# Nanobody replacements against an Aeromicrobium MarR-type protein

The target was an HTH marR-type domain-containing protein from unclassified Aeromicrobium.

Target sequence: MEPLGLLPREGAALLVLRSHGELTQARLGHHLGVDANTLVMILKKLESRGLVERRRDPVDRRRHLVGITVEGDDLRSQVDAAVEQVEARLLRRLDEDEMVTLRELLFLVDDVVGRHRRLAEDP

Starting nanobody (VHH), numbered sequentially along the chain: DVQLVESGGGLVQAGGSLRVSCAASGRTSSTKIMGWFRQAPGKEREFVAAIYWPSGSTYYADSVKGRFTISRDSAKNTVYLQMNSLKPEDTAVYYCAATRSRTVSVRYRPEEYDYWGQGTQVTVSS

Predicted complex (target, then binder):
């Protein structure tokens, strides 16, 4: 969680790309439910961190295909493994809906804790 | 302008082991994924295993998982494929390949690889 530094929709973009392979920007935006401007900002951040890459569609050079990189896939897997470990150890008495809800809350808490940790080294 | 040279192929009995190597030279710093493919007579070239050079992450075809191990020696720019519990259906020419792409979905597709070796024959007798 600490190495992520991603907002929820940025992490969702990696998951969608892992599941679908390469997608056009339009298709990715549709899956994420975000407008074009928001998507550009998401992709700019992910690209600057080397987590996705764009290439021109060889069939239609007016379009770009977006794909998850090995770094992006590895980062997403680290998140999934951490969540799965928490669920297995601490929350095995919860039903599936409760587990999904708590997992999403733990992602949000971890993101906030990670930011506070970095700021605390610079009081 | 990357050259790939495979070595280590040969004849081995079923159940045996063999290690093939692929030495990379030239402008290797831009290659990100290196992989092994194989081609049996009359068949299309198929994915065997790949390694992502920056992190060492590895990927395997289902048919070889648990039997084959891909590894690297960064100092020598060399990739290895350790093949254990070999079967007659593993008989093929084994090709080393490299691509500059970092996109995960590319690793399975031979058309996405920029550089290829000449291949080394692996024959598994029953």
């Amino acid at each position: 969680m600490e190495p992520l530094g991603l907002l929820p929709r940025e992490g969702a973009a990696l998951l969608v790309l892992r599941s679908h392979g390469e997608l056009t920007q339009a298709r990715l935006g549709h899956h994420l439910g975000v407008d074009a401007n928001t998507l550009v900002m998401i992709l700019k951040k992910l690209e600057s961190r080397g987590l996705v890459e764009r290439r021109r569609d060889p069939v239609d050079r007016r379009r770009h295909l977006v794909g998850i990189t090995v770094e992006g896939d590895d980062l997403r897997s680290q998140v999934d493994a951490a969540v799965e470990q928490v669920e297995a150890r601490l929350l095995r008495r919860l039903d599936e809906d409760e587990m999904v809800t708590l997992r999403e809350l733990l992602f949000l808490v971890d993101d906030v804790v990670g930011r506070h940790r970095r700021l605390a080294e610079d009081p | 302008d990357v050259q790939l040279v495979e070595s280590g192929g040969g004849l081995v009995q079923a159940g045996g082991s063999l290690r093939v190597s692929c030495a990379a030279s030239g402008r290797t710093s831009s290659t990100k994924i290196m992989g092994w493919f194989r081609q049996a007579p009359g068949k299309e070239r198929e994915f065997v295993a790949a390694i992502y050079w920056p992190s060492g992450s590895t990927y395997y075809a289902d048919s070889v998982k648990g039997r084959f191990t891909i590894s690297r020696d960064s100092a020598k720019n060399t990739v290895y494929l350790q093949m254990n519990s070999l079967k007659p259906e593993d008989t093929a020419v084994y090709y080393c390949a490299a691509t500059r792409s970092r996109t995960v979905s590319v690793r399975y597709r031979p058309e996405e690889y920029d550089y290829w070796g000449q291949g080394t024959q692996v024959t598994v007798s029953s």

All structures and outcomes described here were computed, and none was measured in an experiment.

## CDR2 and the far end of CDR3

The first candidate carried Y59I in the binder's CDR2; relative to the parent (the best design so far, here the starting nanobody), predicted binding deteriorated. Isoleucine removed an aromatic ring and its hydroxyl, but neither design could be placed reliably on the target, so no contact explained the loss.

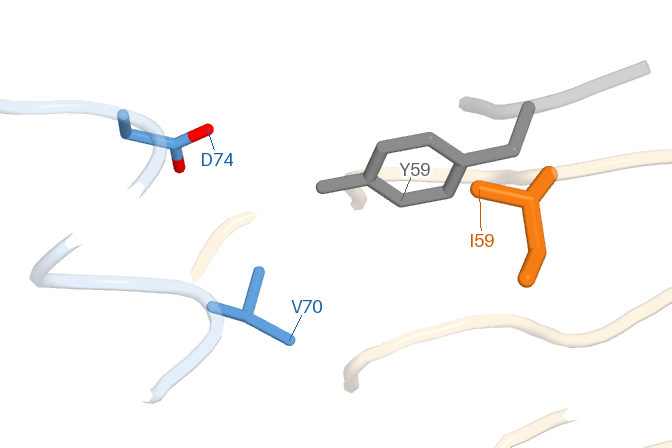
Y59I with target Val70 and Asp74, showing the old side chain in gray, the new one in orange and target residues in blue. Here and below, any dashes link polar atoms that lie close in one sampled model; a bond that most other predictions lack is treated as absent in the text.

With E112M in CDR3, the binder was expected to bind about as tightly as before, and the parent was kept. Exchanging a negative charge for a flexible, nonpolar side chain left the binding geometry uncertain.

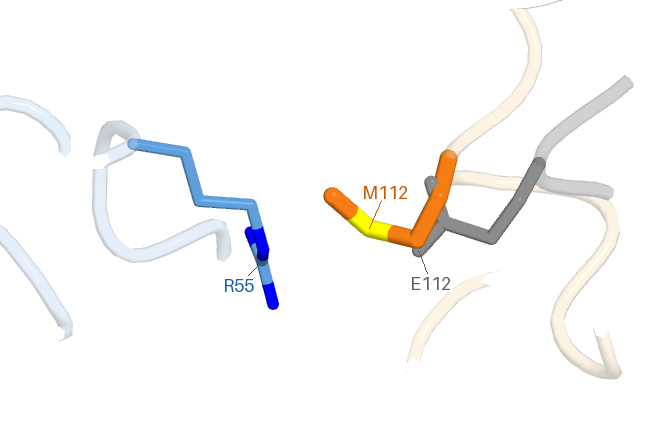
E112M, shown with target Arg55.

Putting P54I into CDR2 resulted in a predicted loss of binding. Proline restricts the backbone, so its removal may have loosened the loop, although there was no dependable model of either complex to support this.

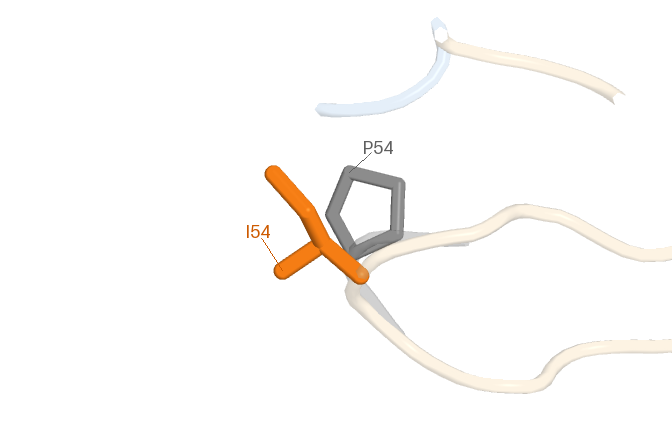
P54I, with the old binder laid onto the new pose and no target residue close enough to be drawn.

## The body of CDR3

The next candidate carried T103Y; compared with the parent, modelled binding weakened. A small polar side chain had become a large aromatic one. The bulk may have been hard to accommodate, but the interface was too uncertain to show a clash.

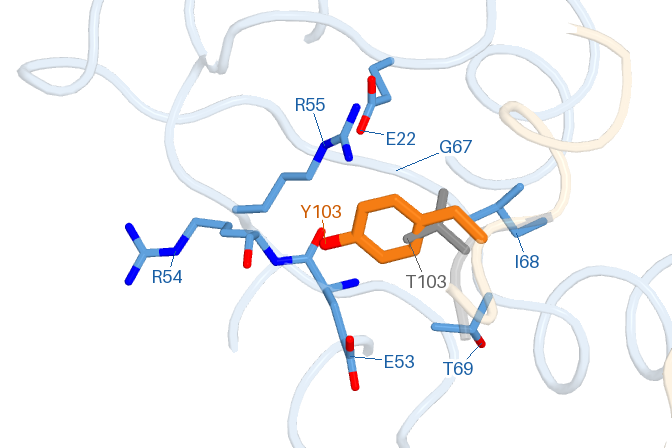
T103Y among target residues including Glu22, Glu53, Arg55 and Gly67.

With R102W, the binder was expected to bind less tightly. A flexible, positively charged side chain gave way to a rigid, neutral ring system. Neither design had a trustworthy placement, so the cause remained open.

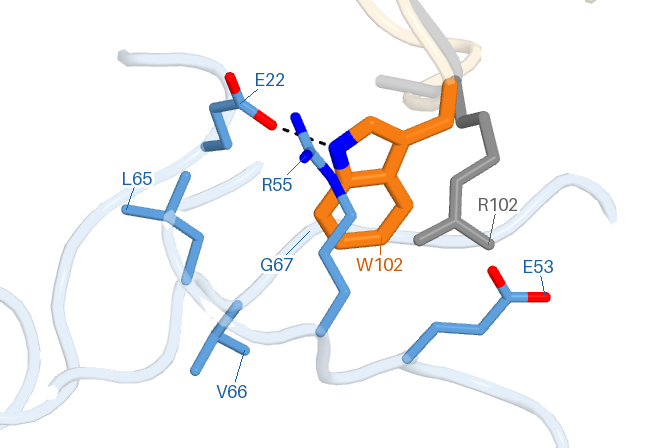
R102W, with the old binder laid onto the new pose and target residues including Glu22, Glu53 and Arg55.

Taking on R102Y cost the binder predicted affinity. Tyrosine is smaller than tryptophan and offers a hydroxyl, yet it did not stand in for arginine, and the contacts stayed unresolved.

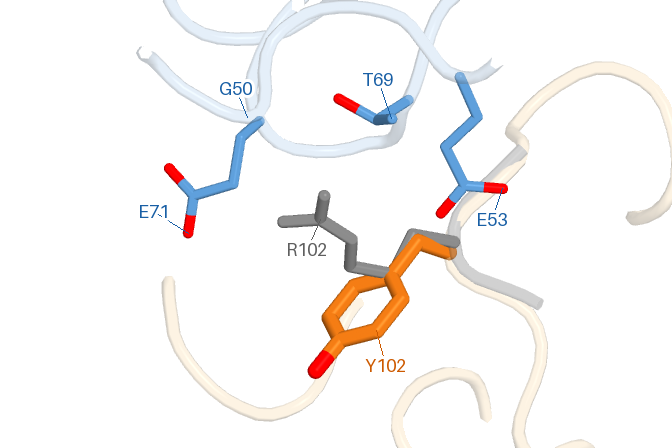
R102Y with target Gly50, Glu53, Thr69 and Glu71.

For R102L, computed binding fell below that of the parent. Aliphatic and aromatic replacements had now fared alike, suggesting that the charge or reach of binder Arg102 mattered, though no reliable structure showed how.

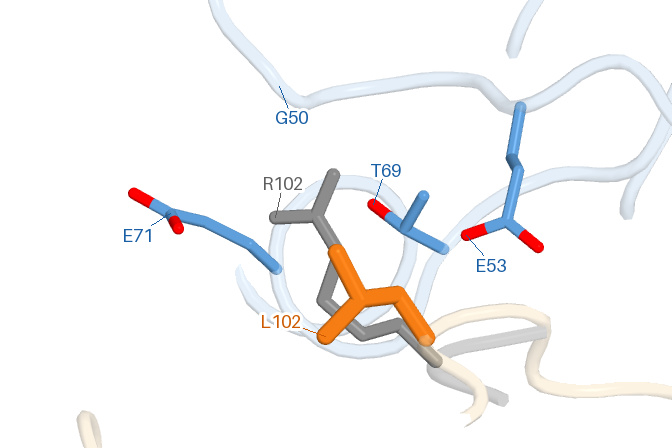
R102L, shown with Gly50, Glu53, Thr69 and Glu71 of the target.

With S101N, weaker binding was expected. Asparagine kept the position polar while enlarging it, so space may have been limited. The models were too uncertain to confirm that.

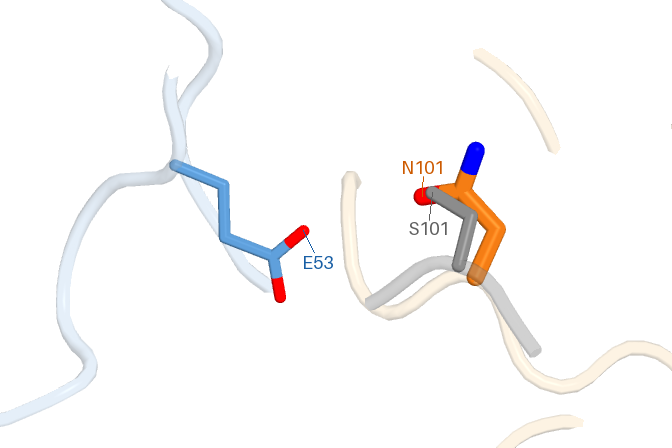
S101N and target Glu53.

Introducing R109W led to a predicted loss of binding. Either the missing positive charge or the added ring could have been responsible, and without a settled interface the two could not be separated.

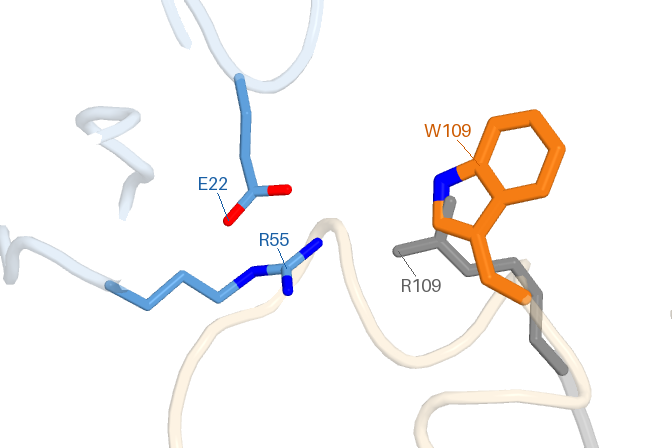
R109W with target Glu22 and Arg55.

In the T103N candidate, predicted binding remained essentially unchanged, and the starting nanobody stayed the parent. One neutral hydrogen-bonding side chain had replaced another, with no clearer placement on the target.

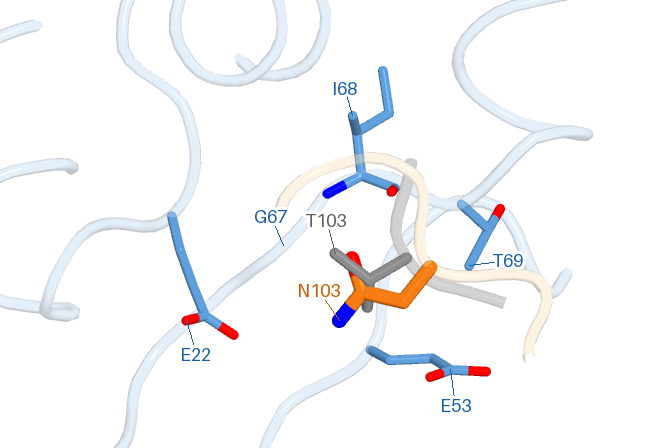
T103N with target Glu22, Glu53, Gly67, Ile68 and Thr69.

With V104A, the binder was expected to bind more tightly, and this candidate became the parent. The model now gave a well-defined interface. Binder Ala104 formed a backbone-to-backbone hydrogen bond with Ile68 in a target strand, and nestled against that residue and the helical Val70 and Asp73. Backbone pairing needs a close approach, which a methyl group may have allowed more readily than branched valine.

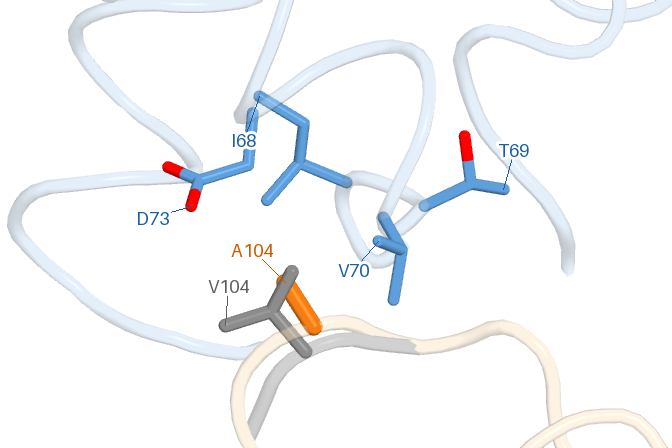
V104A with target Ile68, Thr69, Val70 and Asp73.

## CDR3 against the target's strands and helix

Adding R102W to the Ala104 parent resulted in a large predicted loss of binding. Binder Arg102 had made a salt bridge with target Glu71 and rested against Thr69, while its backbone hydrogen-bonded to Glu53 and to the backbone of Val70. With tryptophan, the binder no longer had a reliable placement. A bulky, uncharged ring probably suited this acidic patch poorly.

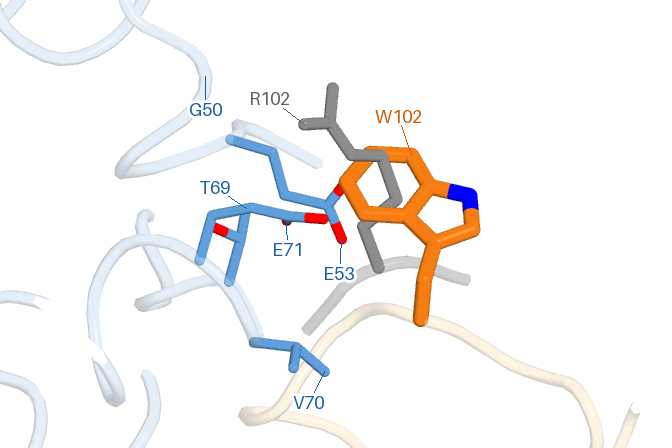
R102W with target Gly50, Glu53, Thr69, Val70 and Glu71.

The following candidate carried S101K; relative to the parent, predicted binding deteriorated. Binder Ser101 had hydrogen-bonded to target Glu53, whereas lysine left the complex ill-defined. Although lysine can pair with glutamate, this result and the earlier one with asparagine suggested that the position preferred a small side chain.

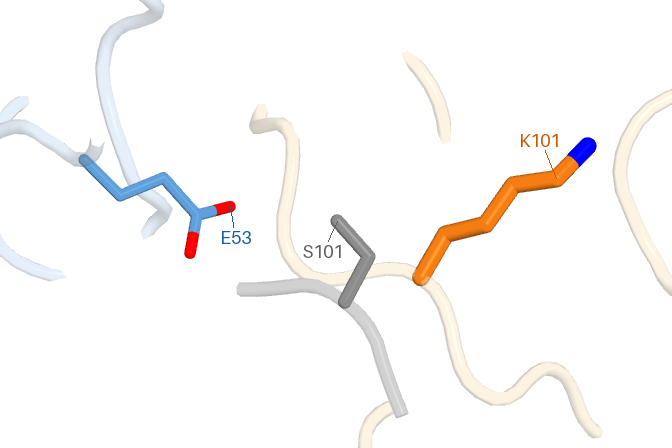
S101K, shown with target Glu53.

With R107N, the binder was expected to hold the target less tightly. Binder Arg107 had lain against target Val70 and formed a salt bridge with Asp73, and the interface became uncertain without it. Arginine combines a long stem for packing with a charged tip, and short, neutral asparagine presumably supplied neither.

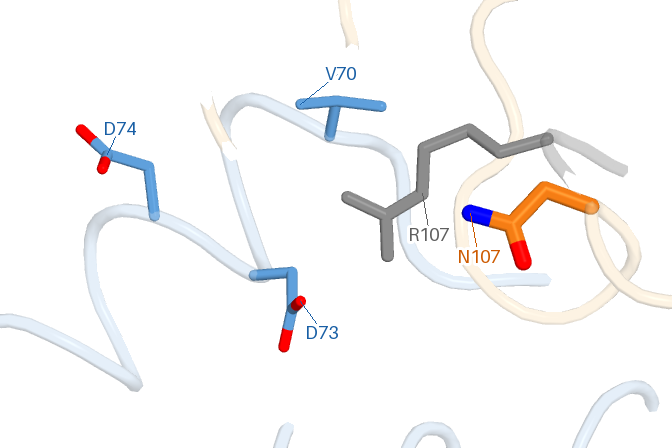
R107N with target Val70, Asp73 and Asp74.

Giving the binder T103I produced a large predicted improvement in binding, and the replacement was carried forward alongside V104A. Binder Thr103 had touched target Glu22 and hydrogen-bonded to Glu53 through both side chain and backbone. Ile103 instead packed against Glu22, Glu53 and Gly67. Meanwhile, binder Arg102 exchanged its backbone hydrogen bond to Glu53 for a salt bridge with it.

Isoleucine keeps threonine's branching but adds nonpolar surface. It may have fitted better over the small Gly67 and the glutamates' carbon stems while freeing Glu53 to pair with arginine. Tyrosine and asparagine had not helped here, consistent with a preference for moderate nonpolar bulk, although both were tried before V104A.

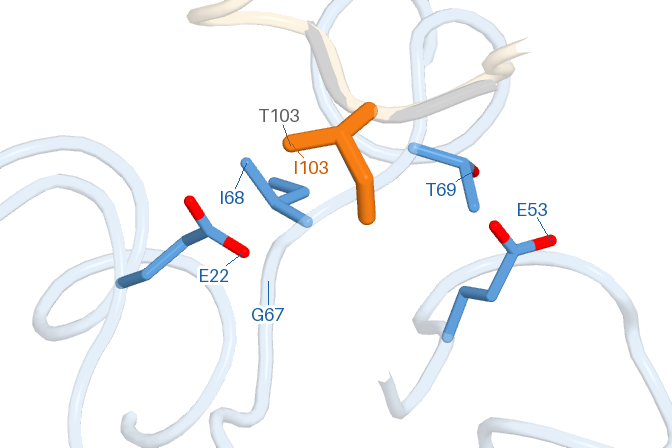
T103I with target Glu22, Glu53, Gly67, Ile68 and Thr69.

For R102G, computed binding declined relative to the new parent. Binder Gly102 kept the backbone pairing with target Val70 and made a backbone hydrogen bond to Glu53, but the salt bridge to Glu53 and the packing against Thr69 disappeared. Elsewhere, binder Ser101 gained a hydrogen bond to Glu53 and Ile103 reached target Arg55, while Arg107 lost contact with Val70. These gains apparently did not make up for the missing arginine side chain.

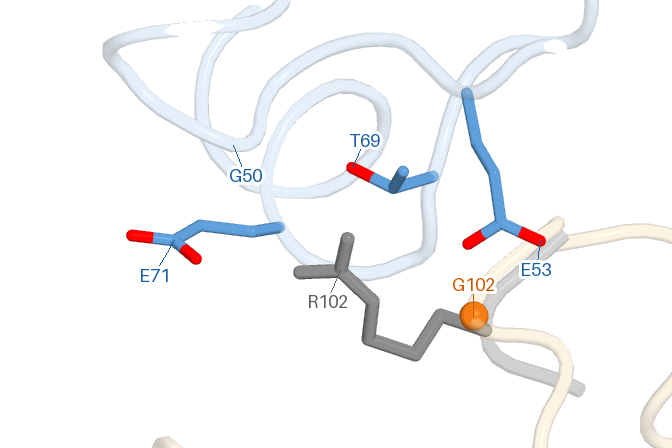
R102G with target Gly50, Glu53, Thr69 and Glu71.

## CDR2 against the target helix

With Y59T, the binder was expected to bind more tightly, and the candidate became the parent. Binder Tyr59 had leaned on target Val70 and hydrogen-bonded to Asp74, whereas Thr59 made no persistent contact with the target. In CDR3, Ile103 gained packing against target Arg55 and lost it against Glu53 and Gly67.

The contacts did not explain the gain. Removing the ring may have let the binder settle differently, but isoleucine had also removed it and fared worse in the starting nanobody. Threonine's polarity or the changed CDR3 could have made the difference.

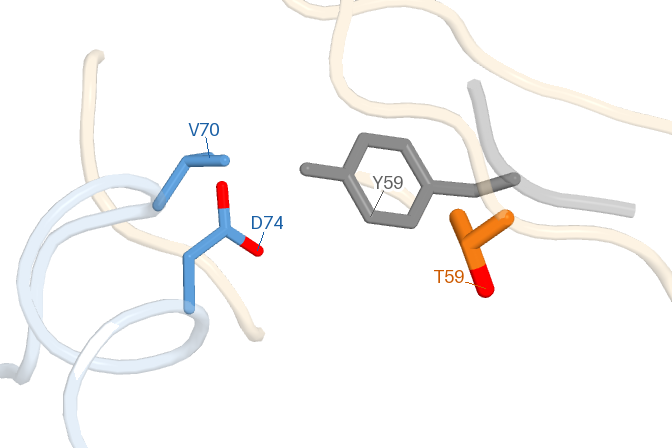
Y59T with target Val70 and Asp74.

## The whole interface

The best design combined Y59T, T103I and V104A. It was predicted to bind far better than the starting nanobody, with a confidently modelled interface.

Final sequence: DVQLVESGGGLVQAGGSLRVSCAASGRTSSTKIMGWFRQAPGKEREFVAAIYWPSGSTTYADSVKGRFTISRDSAKNTVYLQMNSLKPEDTAVYYCAATRSRIASVRYRPEEYDYWGQGTQVTVSS

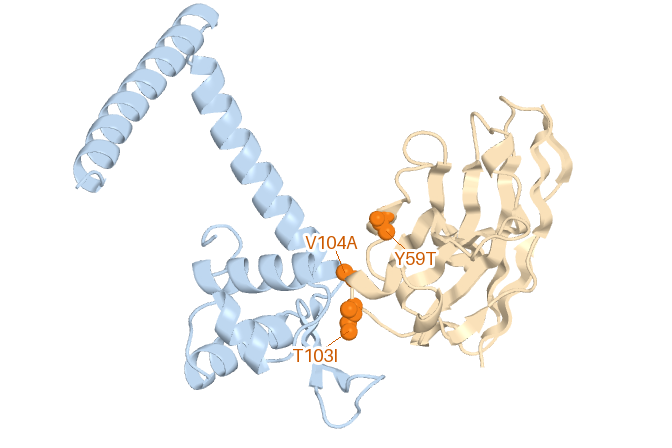
The whole final complex, with the target in pale blue, the binder in pale orange and the side chains changed by Y59T, T103I and V104A as orange spheres.

The predictions favored a binder whose CDR3 paired with the target backbone at Ile68 and Val70 and met the surrounding acidic residues with arginines. Binder positions 102 to 104 formed the core. Position 102 was best as arginine, which in the final model made salt bridges to target Glu53 and Glu71 and a hydrogen bond to the Gly50 backbone. Position 103 favored a medium-sized nonpolar side chain, with isoleucine lying against target Glu22 and Arg55. Position 104 favored alanine over valine where the backbones met.

Around that core, the models favored a small serine at binder position 101 and arginines at 107 and 109, which paired with target Asp73 and Glu22 respectively. Binder Glu112 paired with target Arg55, although methionine had been tolerated there in the starting design. Arg109 and Glu112 each also sat near a like charge on the target. In CDR2, Tyr52 packed against target Val70 and Glu71 and hydrogen-bonded to the latter, and Ser57 hydrogen-bonded to Asp74; neither binder position was varied. Position 59 did best as threonine, without a lasting contact of its own.

The predictions argued against neutral replacements for the binder's arginines at 102, 107 and 109, larger side chains at 101, tyrosine at 103, and isoleucine at 54 or 59. Several of these were tried only while the binding geometry was uncertain, and the best-supported preference was to keep Arg102.